# Fitting a minibinder to a sigma-70 factor

The target was a sigma-70 family RNA polymerase sigma factor from Planctomycetota, possibly a single domain of it.

Target sequence: MDEITPDQLAVIVRSAGDGDEAAWRTLVEAFSPRVFALIRAQCRDEELAEEITQSTFCTIATKLADYDEVGRFESWLMRIAMNRLRDEMRRRKRHARPASESTLVGLAGEVDPPDRADDHGLPEGDLRTAIERLPDADREILYLRHVGGLSFKQLAEALETPMGTLLARHHRALKKVREMLEGMQAEAPDAD

Starting binder: KKKKKGSESEDERFERFVRRLFAKNKKEAKKAARKLFKKFIRRVFLGDFDSDYLEELDDDDDDD

Structure prediction before any mutation:
């Protein structure tokens, strides 16, 4: 219902670049759910995900005045978000103990009312686990596409990769995820 | 020689502004994130995710 058309977005982006606070509020309200979701999917530490999301918008704020809006704002925003995530993940690994089990400790919010998605009963955790087993490039495509909400054209812009290549990788990545999910169900861990 | 006060004030204002907007939006952002993942799970489980795009795909990079 509250859709921002491409023409409306261009006006808002330019106004925010000029320092208009109402335009900035509109951008943050429209995109912070998608940016947070994109980051949170890949970062189990909720507080870190919040920090990375805020950092993304702060970075946008410093660059927006020089940004030339030509219909690529969403791709540009999500690219910055992914870069901030990667930088923080690398920085965290270098400063944390490089122990063999250095893991993000963000389990909060995992417990959802068990709606079982109708008859399937496949929890979000299994999907996330399967996606985490993918190569980084494949995982990035899936999250940007299905959580970040980018079209394949926008993916090509954000990842600087031909659209046909992304379509093929996306298809293979989903096939791998399906195979892993089927394997997890076949192994269905028995609560002992 | 008050540049660090001015520059710190600007960065502090933007950071505070962003924090306040995100704090107001935090519950809705988390709810939206869960909905996005539920939709994604449904698509993977039901096989709907490639009905529009991938049926034409077969390793031919000939798309426009």
């Amino acid at each position: 219902m509250d859709e921002i058309t491409p023409d409306q977005l261009a006006v808002i982006v330019r106004s925010a670049g000029d320092g208009d606070e109402a335009a900035w509020r509109t951008l943050v309200e429209a995109f912070s759910p998608r940016v947070f979701a994109l980051i949170r999917a890949q970062c189990r530490d909720e507080e870190l995900a919040e920090e990375i999301t805020q950092s993304t918008f702060c970075t946008i704020a410093t660059k927006l005045a020089d940004y030339d809006e030509v219909g690529r704002f969403e791709s540009w925003l999500m690219r910055i978000a992914m870069n901030r995530l990667r930088d923080e993940m690398r920085r965290r690994k270098r400063h944390a103990r490089p122990a063999s089990e250095s893991t993000l400790v963000g389990l909060a919010g995992e417990v959802d009312p068990p709606d079982r998605a109708d008859d399937h009963g496949l929890p979000e955790g299994d999907l996330r686990t399967a996606i985490e087993r993918l190569p980084d490039a494949d995982r990035e495509i899936l999250y940007l596409r299905h959580v970040g909400g980018l079209s394949f054209k926008q993916l090509a812009e954000a990842l600087e990769t031909p659209m046909g290549t992304l379509l093929a990788r996306h298809h293979r990545a989903l096939k791998k995820v399906r195979e892993m999910l089927e394997g997890m169900q076949a192994e269905a861990p028995d609560a002992d | 020689k008050k540049k660090k006060k001015g520059s710190e004030s600007e960065d502090e204002r933007f950071e505070r502004f962003v924090r306040r907007l995100f704090a107001k939006n935090k519950k809705e952002a988390k709810k939206a994130a869960r909905k996005l993942f539920k939709k994604f799970i449904r698509r993977v489980f039901l096989g709907d995710f490639d009905s529009d795009y991938l049926e034409e795909l077969d390793d031919d990079d000939d798309d426009d």

The 64-residue starting design had no reliable placement on the target. Nothing described here was made or assayed; all structures and binding effects are predictions.

## Trial 1: K38R, L57V, D61Q

Binder Lys38, Leu57 and Asp61 had no defined partners. Relative to the running best, the starting design, these swaps made an about equivalent predicted binder. It remained unplaced, and they were dropped.

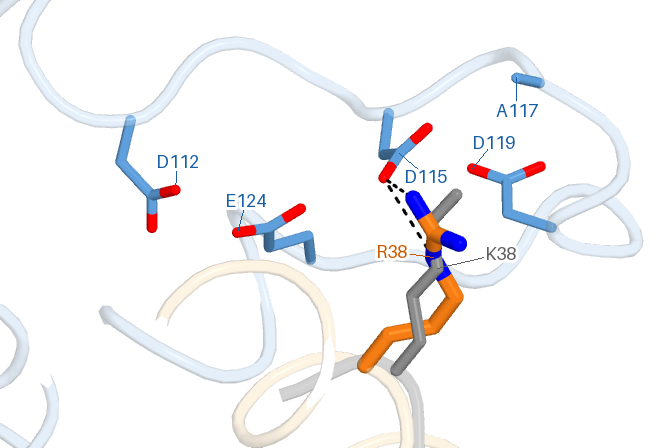
K38R near target Asp115, Asp119 and Glu124, with the old side chain gray, the new orange and target residues blue. Throughout, dashed lines are the polar contacts of just the one model drawn; the text follows the consensus of the predictions, so the two can differ.

## Trial 2: F17W, R19H, A29Q

Binder Phe17, Arg19 and Ala29 were helical residues without assignable contacts. The computed verdict was weaker binding, and the swaps were discarded. No dependable pose emerged to explain it.

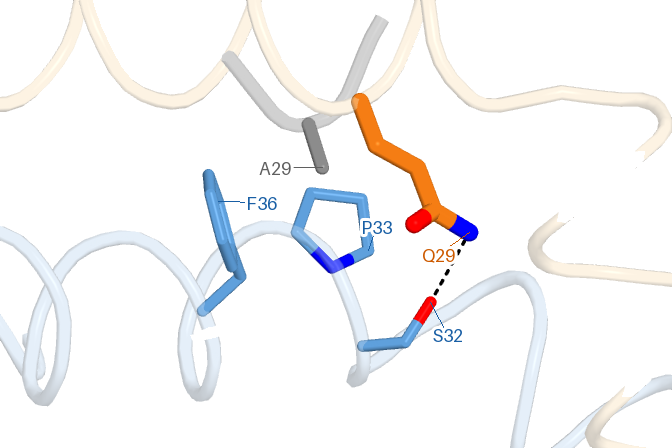
A29Q with target Ser32, Pro33 and Phe36.

## Trial 3: L36F, I41F, L57I

Binder Leu36, Ile41 and Leu57 likewise lacked known partners. With these swaps, predicted binding appeared diminished. The variant, still unplaced, was set aside.

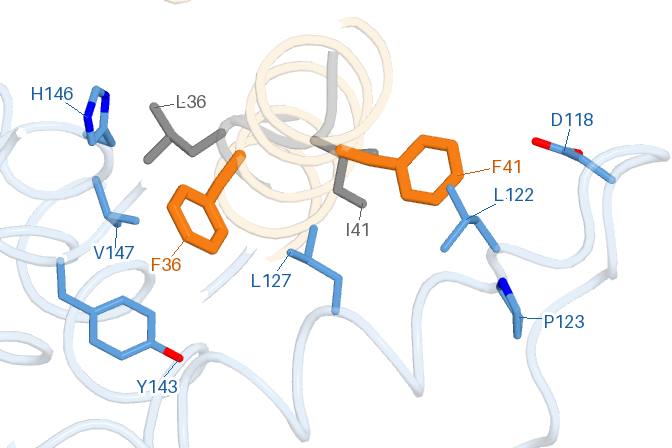
I41F and L36F with target Leu127, Tyr143 and Val147.

## Trial 4: A29T, L36I, L54D

Binder Ala29 and Leu36 lay in the helix and Leu54 in a loop, none with established contacts. The swaps made a better predicted binder, which became the running best.

A pose emerged: Thr29 rested on target Ser32, Pro33 and Phe36, and Ile36 on Pro33, Arg34, Ala37 and Val147. Asp54 found no lasting partner. Compact, branched side chains may suit this largely nonpolar patch, though no swap was isolated.

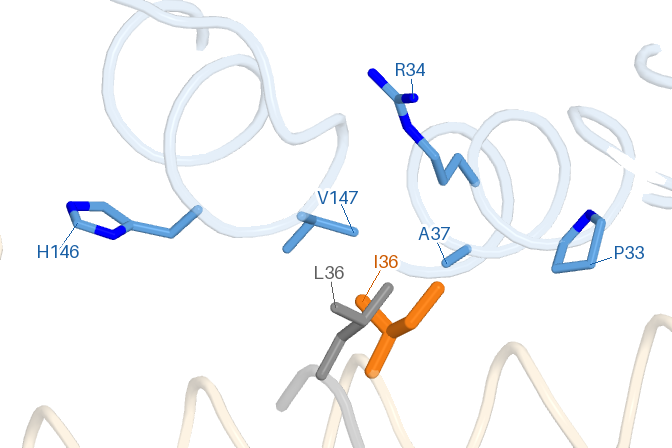
L36I with target Pro33, Arg34, Ala37 and Val147.

## Trial 5: V18I, K38R, L46I

Binder Val18 touched target Phe57 and Cys58, Lys38 formed a salt bridge with target Asp118, and Leu46 had no stable contact. Predicted binding improved, and all three swaps were kept.

Ile18 additionally reached target Trp24, and binder Thr29 gained a hydrogen bond to target Ser32. Neither Arg38 nor Ile46 held a partner. Isoleucine's extra carbon plausibly filled the aromatic patch better.

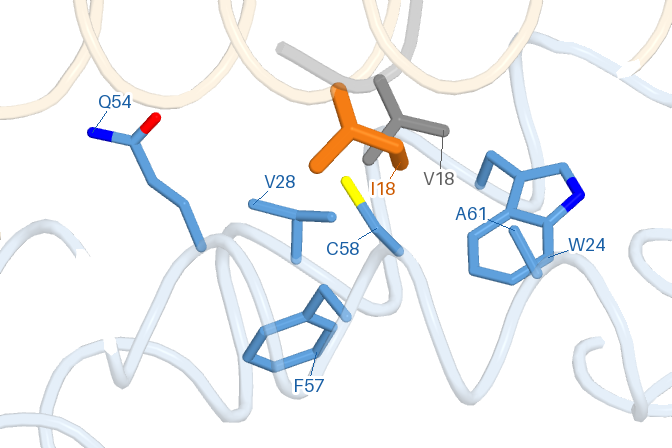
V18I with target Trp24, Phe57 and Cys58.

## Trial 6: D11A, F49L, D62E

Binder Phe49 lay against target His146 and Leu174, while Asp11 and Asp62 were unengaged. Modelled binding appeared essentially unaffected, so the running best stood.

Leu49 kept the same partners, suggesting that a ring was dispensable there. A new salt bridge from binder Asp50 to target Arg178 brought no net benefit.

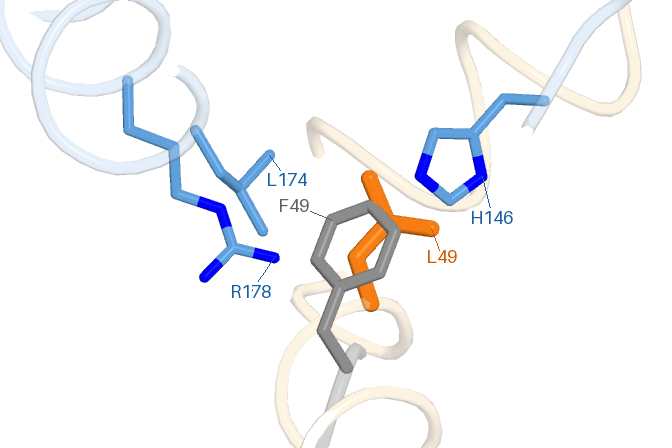
F49L with target His146, Leu174 and Arg178.

## Trial 7: I41L, V44L, Y53H

Binder Ile41 met target Glu124 and Leu127, Val44 met Leu127, and Tyr53 grazed His171. These swaps made a stronger predicted binder and were carried forward.

Leu41 retained its partners, Leu44 extended to target Ile131 and Val177, and His53 disengaged. Binder Phe40 and Phe45 gained target Leu142 and Leu127, respectively. Fuller hydrophobic packing probably outweighed the loss of binder Asp52's salt bridge to target Arg145.

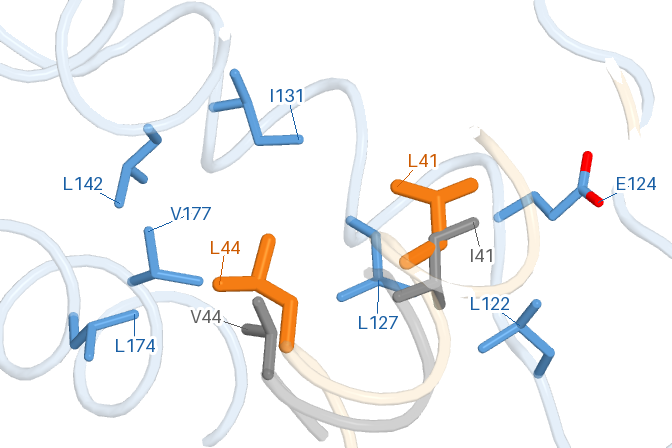
V44L and I41L with target Leu127, Ile131 and Val177.

## Trial 8: A32E, I36R, L44F

Binder Ala32 and Ile36 both touched target Pro33, with Ile36 also covering Arg34, Ala37 and Val147; Leu44 sat among Leu127, Ile131 and Val177. Predicted binding fell sharply, and the swaps were rejected.

The binder lost its reliable placement. Burying charge beside target Pro33, or crowding the site of binder residue 44, could each have been responsible.

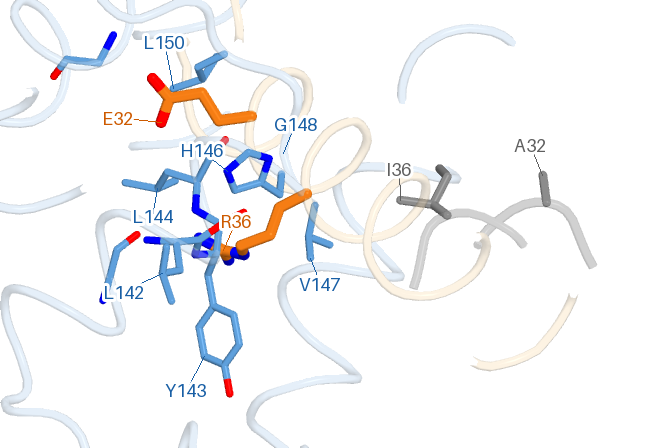
I36R and A32E, overlaid on the earlier design's pose, with target Tyr143, His146 and Val147.

## Trial 9: L41K, F49L, E55L

Binder Leu41 contacted target Glu124 and Leu127, and Phe49 contacted His146 and Leu174; Glu55 was free. With these swaps, computed binding appeared reduced, and they were dropped.

Lys41 only skimmed target Leu122 and Leu127. The pose shifted, separating binder Phe40 from target Tyr143 and Leu44 from Ile131. Since F49L had seemed tolerated, charge at the hydrophobic position 41 was the likelier cause.

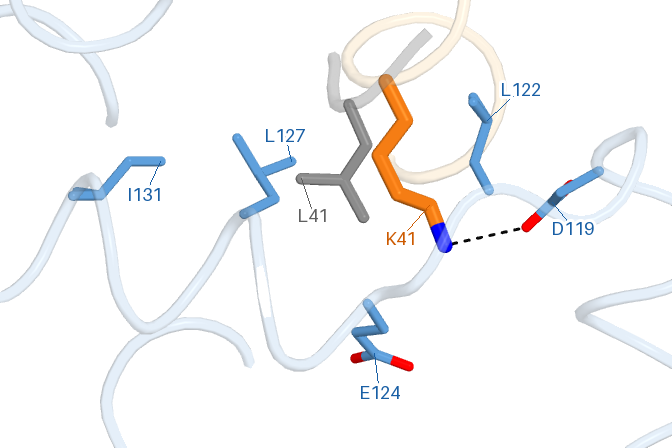
L41K with target Leu122, Glu124 and Leu127.

## Trial 10: T29W, L41M, D52F

Binder Thr29 hydrogen-bonded to target Ser32 and touched Phe36, Leu41 met Glu124 and Leu127, and Asp52 had no steady partner. The swaps made a much poorer predicted binder and were discarded.

Trp29 lay on target Val28, Ser32 and Pro33 without the hydrogen bond. Met41 kept leucine's partners. Phe52 took up target His146 and Leu174, while binder Phe49 lost His146. The added rings may have disturbed existing packing.

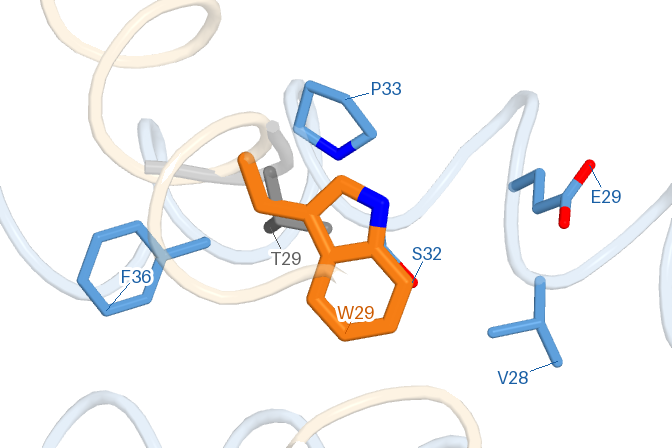
T29W with target Val28, Ser32, Pro33 and Phe36.

## Trial 11: F17L, F22L, F45E

Binder Phe17 touched target Glu21 and Trp24; Phe22 spanned Val28, Ser32, Thr53, Gln54 and Phe57; Phe45 covered Leu122, Pro123 and Leu127. The prediction was weakened binding, so the running best stayed.

The pose moved. Leu17 kept its partners, but Leu22 lost target Ser32 and Phe57, and Glu45 disengaged. Smaller or charged side chains probably covered these patches poorly.

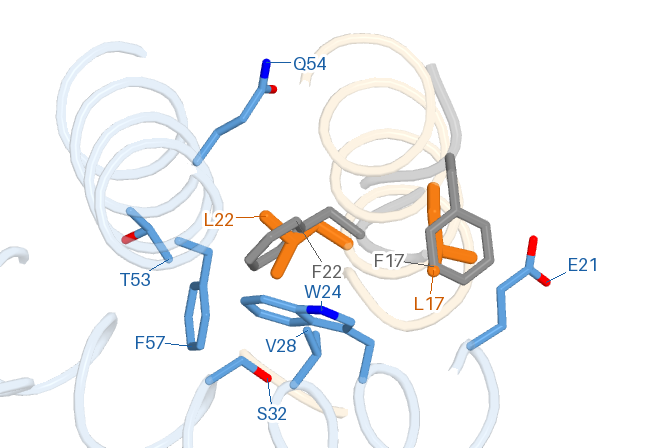
F22L and F17L with target Trp24, Val28 and Phe57.

## Trial 12: L21Y

Binder Leu21 nestled against target Arg25 and Val28. With tyrosine there, predicted binding appeared greatly diminished, and leucine was retained.

Tyr21 lay on target Val28 and Glu29, and binder Thr29 lost target Phe36. Despite new contacts elsewhere, the larger, more polar side chain apparently fitted badly.

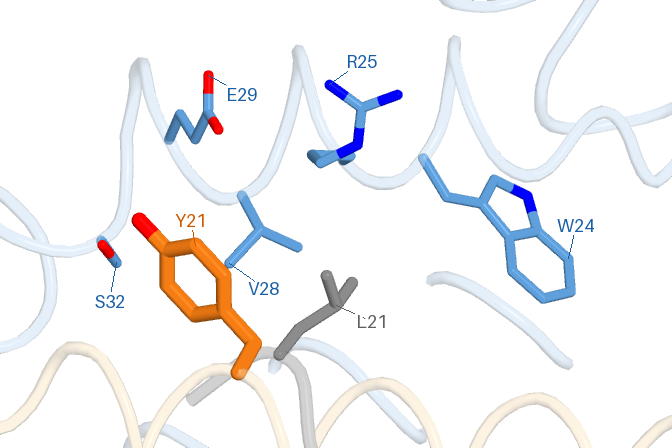
L21Y with target Arg25, Val28 and Glu29.

## Trial 13: N25L

Binder Asn25 only brushed target Val28. The swap made a roughly equivalent predicted binder and was not adopted.

Leu25 settled on target Val28 and Glu29, but binder Phe22 lost Val28 and Phe57 while gaining Glu50. Gains and losses may have cancelled.

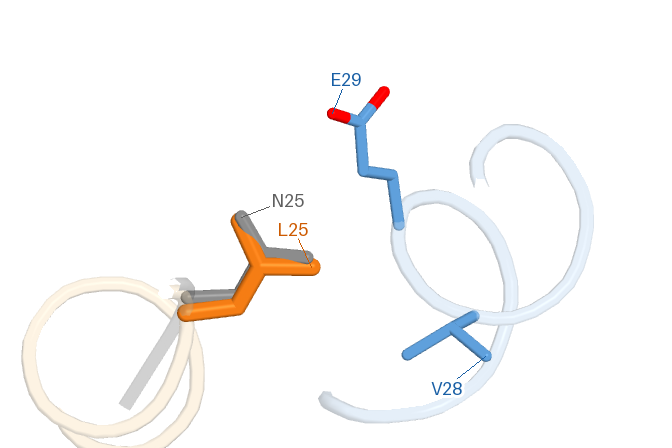
N25L with target Val28 and Glu29.

## Trial 14: F14T

Binder Phe14 leaned on target Trp24. Computed binding improved, and this variant became the running best.

Thr14 still touched Trp24. Binder Arg13 gained a salt bridge to target Glu21, while Lys26 lost packing against target Glu50. A smaller side chain may have let the helix settle, though the contacts did not establish why.

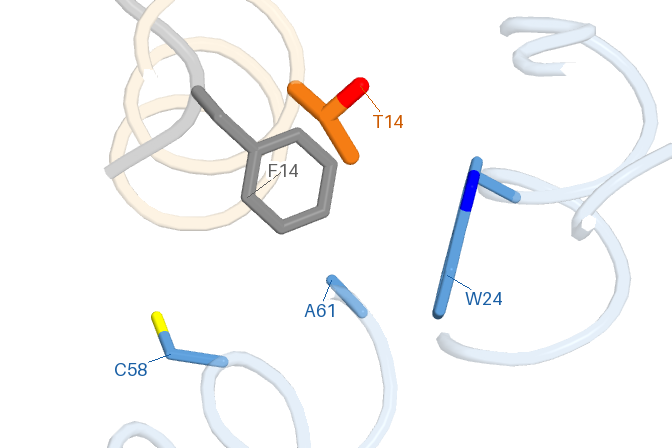
F14T with target Trp24, Cys58 and Ala61.

## Trial 15: E10P

Binder Glu10 lightly touched target Asp18 and Gly19. With proline there, predicted binding appeared little changed, and the swap was left behind.

Pro10 held no contact, and binder Arg13 lost its bridge to target Glu21, suggesting that this bridge contributed little.

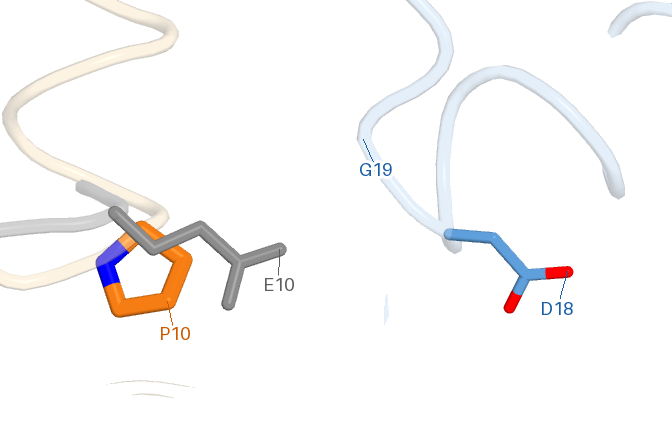
E10P with target Asp18 and Gly19.

## Trial 16: G6K, F17L, F22L

Binder Gly6 was unengaged, Phe17 lay on target Glu21 and Trp24, and Phe22 stretched from Val28 to Phe57. These swaps made a far weaker predicted binder and were rejected.

Lys6 found no partner and Leu17 kept its contacts. Leu22 lost target Ser32 and Thr53, and binder Ala33 left target Pro33. As in trial 11, the rings seemed valuable, but their contributions were never separated.

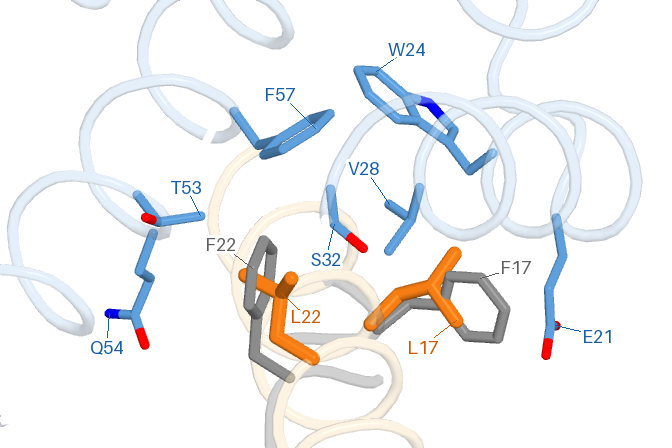
F22L and F17L with target Trp24, Ser32, Thr53 and Phe57.

## Trial 17: R34M, I36M, L41M

Binder Arg34 grazed target Asp112 and Pro113, Ile36 covered Pro33, Arg34, Ala37 and Val147, and Leu41 met Glu124 and Leu127. Modelled binding weakened, and the swaps were dropped.

Met34 disengaged, Met36 lost target Ala37 and Val147, and Met41 traded Glu124 for Ile131. Flexible methionine may have fitted less snugly than the branched residues.

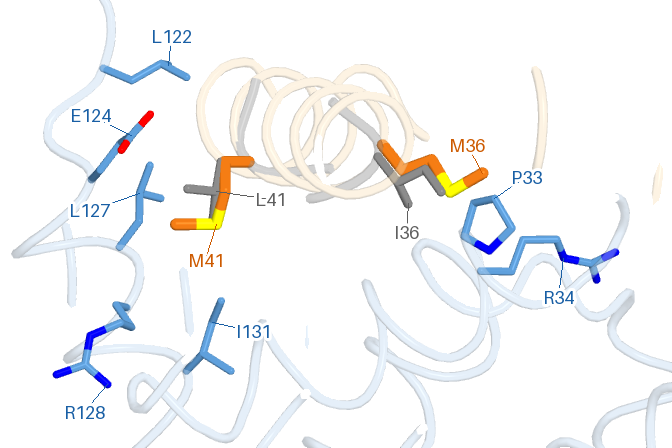
I36M and L41M with target Pro33, Arg34, Leu127 and Ile131.

## Trial 18: K5Y, L44W, D61L

Binder Leu44 rested on target Ile131 and Val177; Lys5 and Asp61 had no lasting partners. With these swaps, predicted binding appeared diminished, and the running best stood.

Tyr5 and Leu61 stayed unengaged. Trp44 touched target Leu127, Leu142, Leu174 and Val177, but binder Phe45 lost Leu127 and Phe49 lost His146. The indole probably crowded its neighbours.

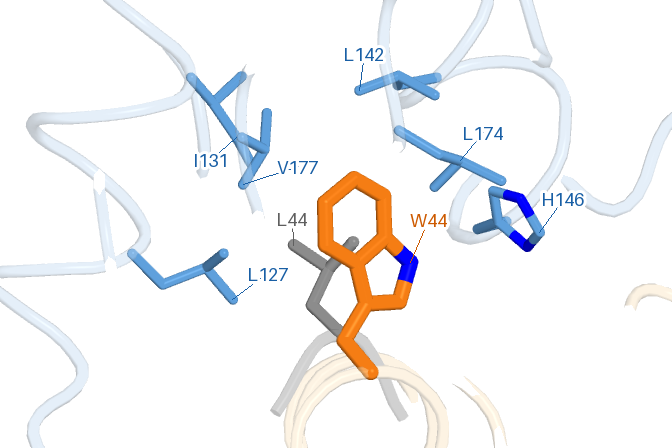
L44W with target Leu127, Leu142, Leu174 and Val177.

## The best design

The best design came from trial 14 and carried T14, I18, T29, I36, R38, L41, L44, I46, H53 and D54 as its changed residues, the swaps of trials 4, 5, 7 and 14. It was predicted to bind far better than the start, with a well-defined interface.

Final binder: KKKKKGSESEDERTERFIRRLFAKNKKETKKAARKIFRKFLRRLFIGDFDSDHDEELDDDDDDD

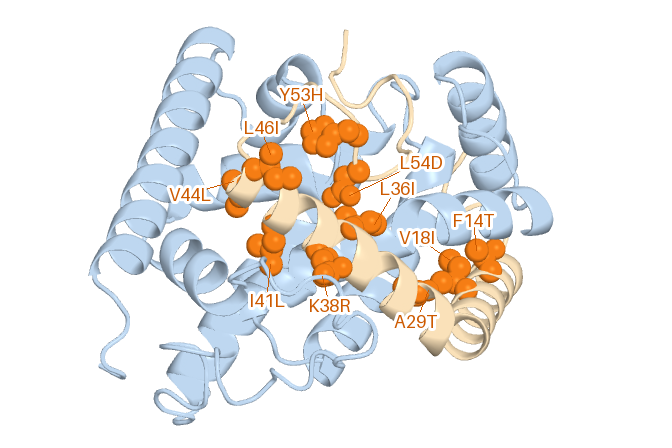
The final complex, with the target pale blue, the binder pale orange and side chains changed from the start as orange spheres.

## What the target wants

The predictions favored a long helix laying well-sized hydrophobic side chains across three patches. Against target Trp24, Val28 and Phe57, they favored threonine at binder position 14, isoleucine at 18, leucine at 21 and phenylalanine at 17 and 22. Around target Ser32, Pro33 and Phe36, they favored compact Thr29, Ala32, Ala33 and Ile36. On the surface running from target Leu127 and Ile131 to Tyr143, Val147 and Val177, binder Phe37, Phe40, Leu41, Leu44 and Phe45 supplied the packing, with phenylalanine or leucine acceptable at 49.

Binder Lys26 and Lys30 paired with target Glu50, Lys30 also with Glu46, and Arg38 with Asp119, although salt bridges tracked predicted binding poorly.

The predictions disfavored variants with charge at binder positions 32, 36, 41 or 45, bulky rings at 21, 29 or 44, methionine at 36 or 41, or leucine at both 17 and 22. Of these, only L21Y was tried alone, so the others remain inferences from combined swaps.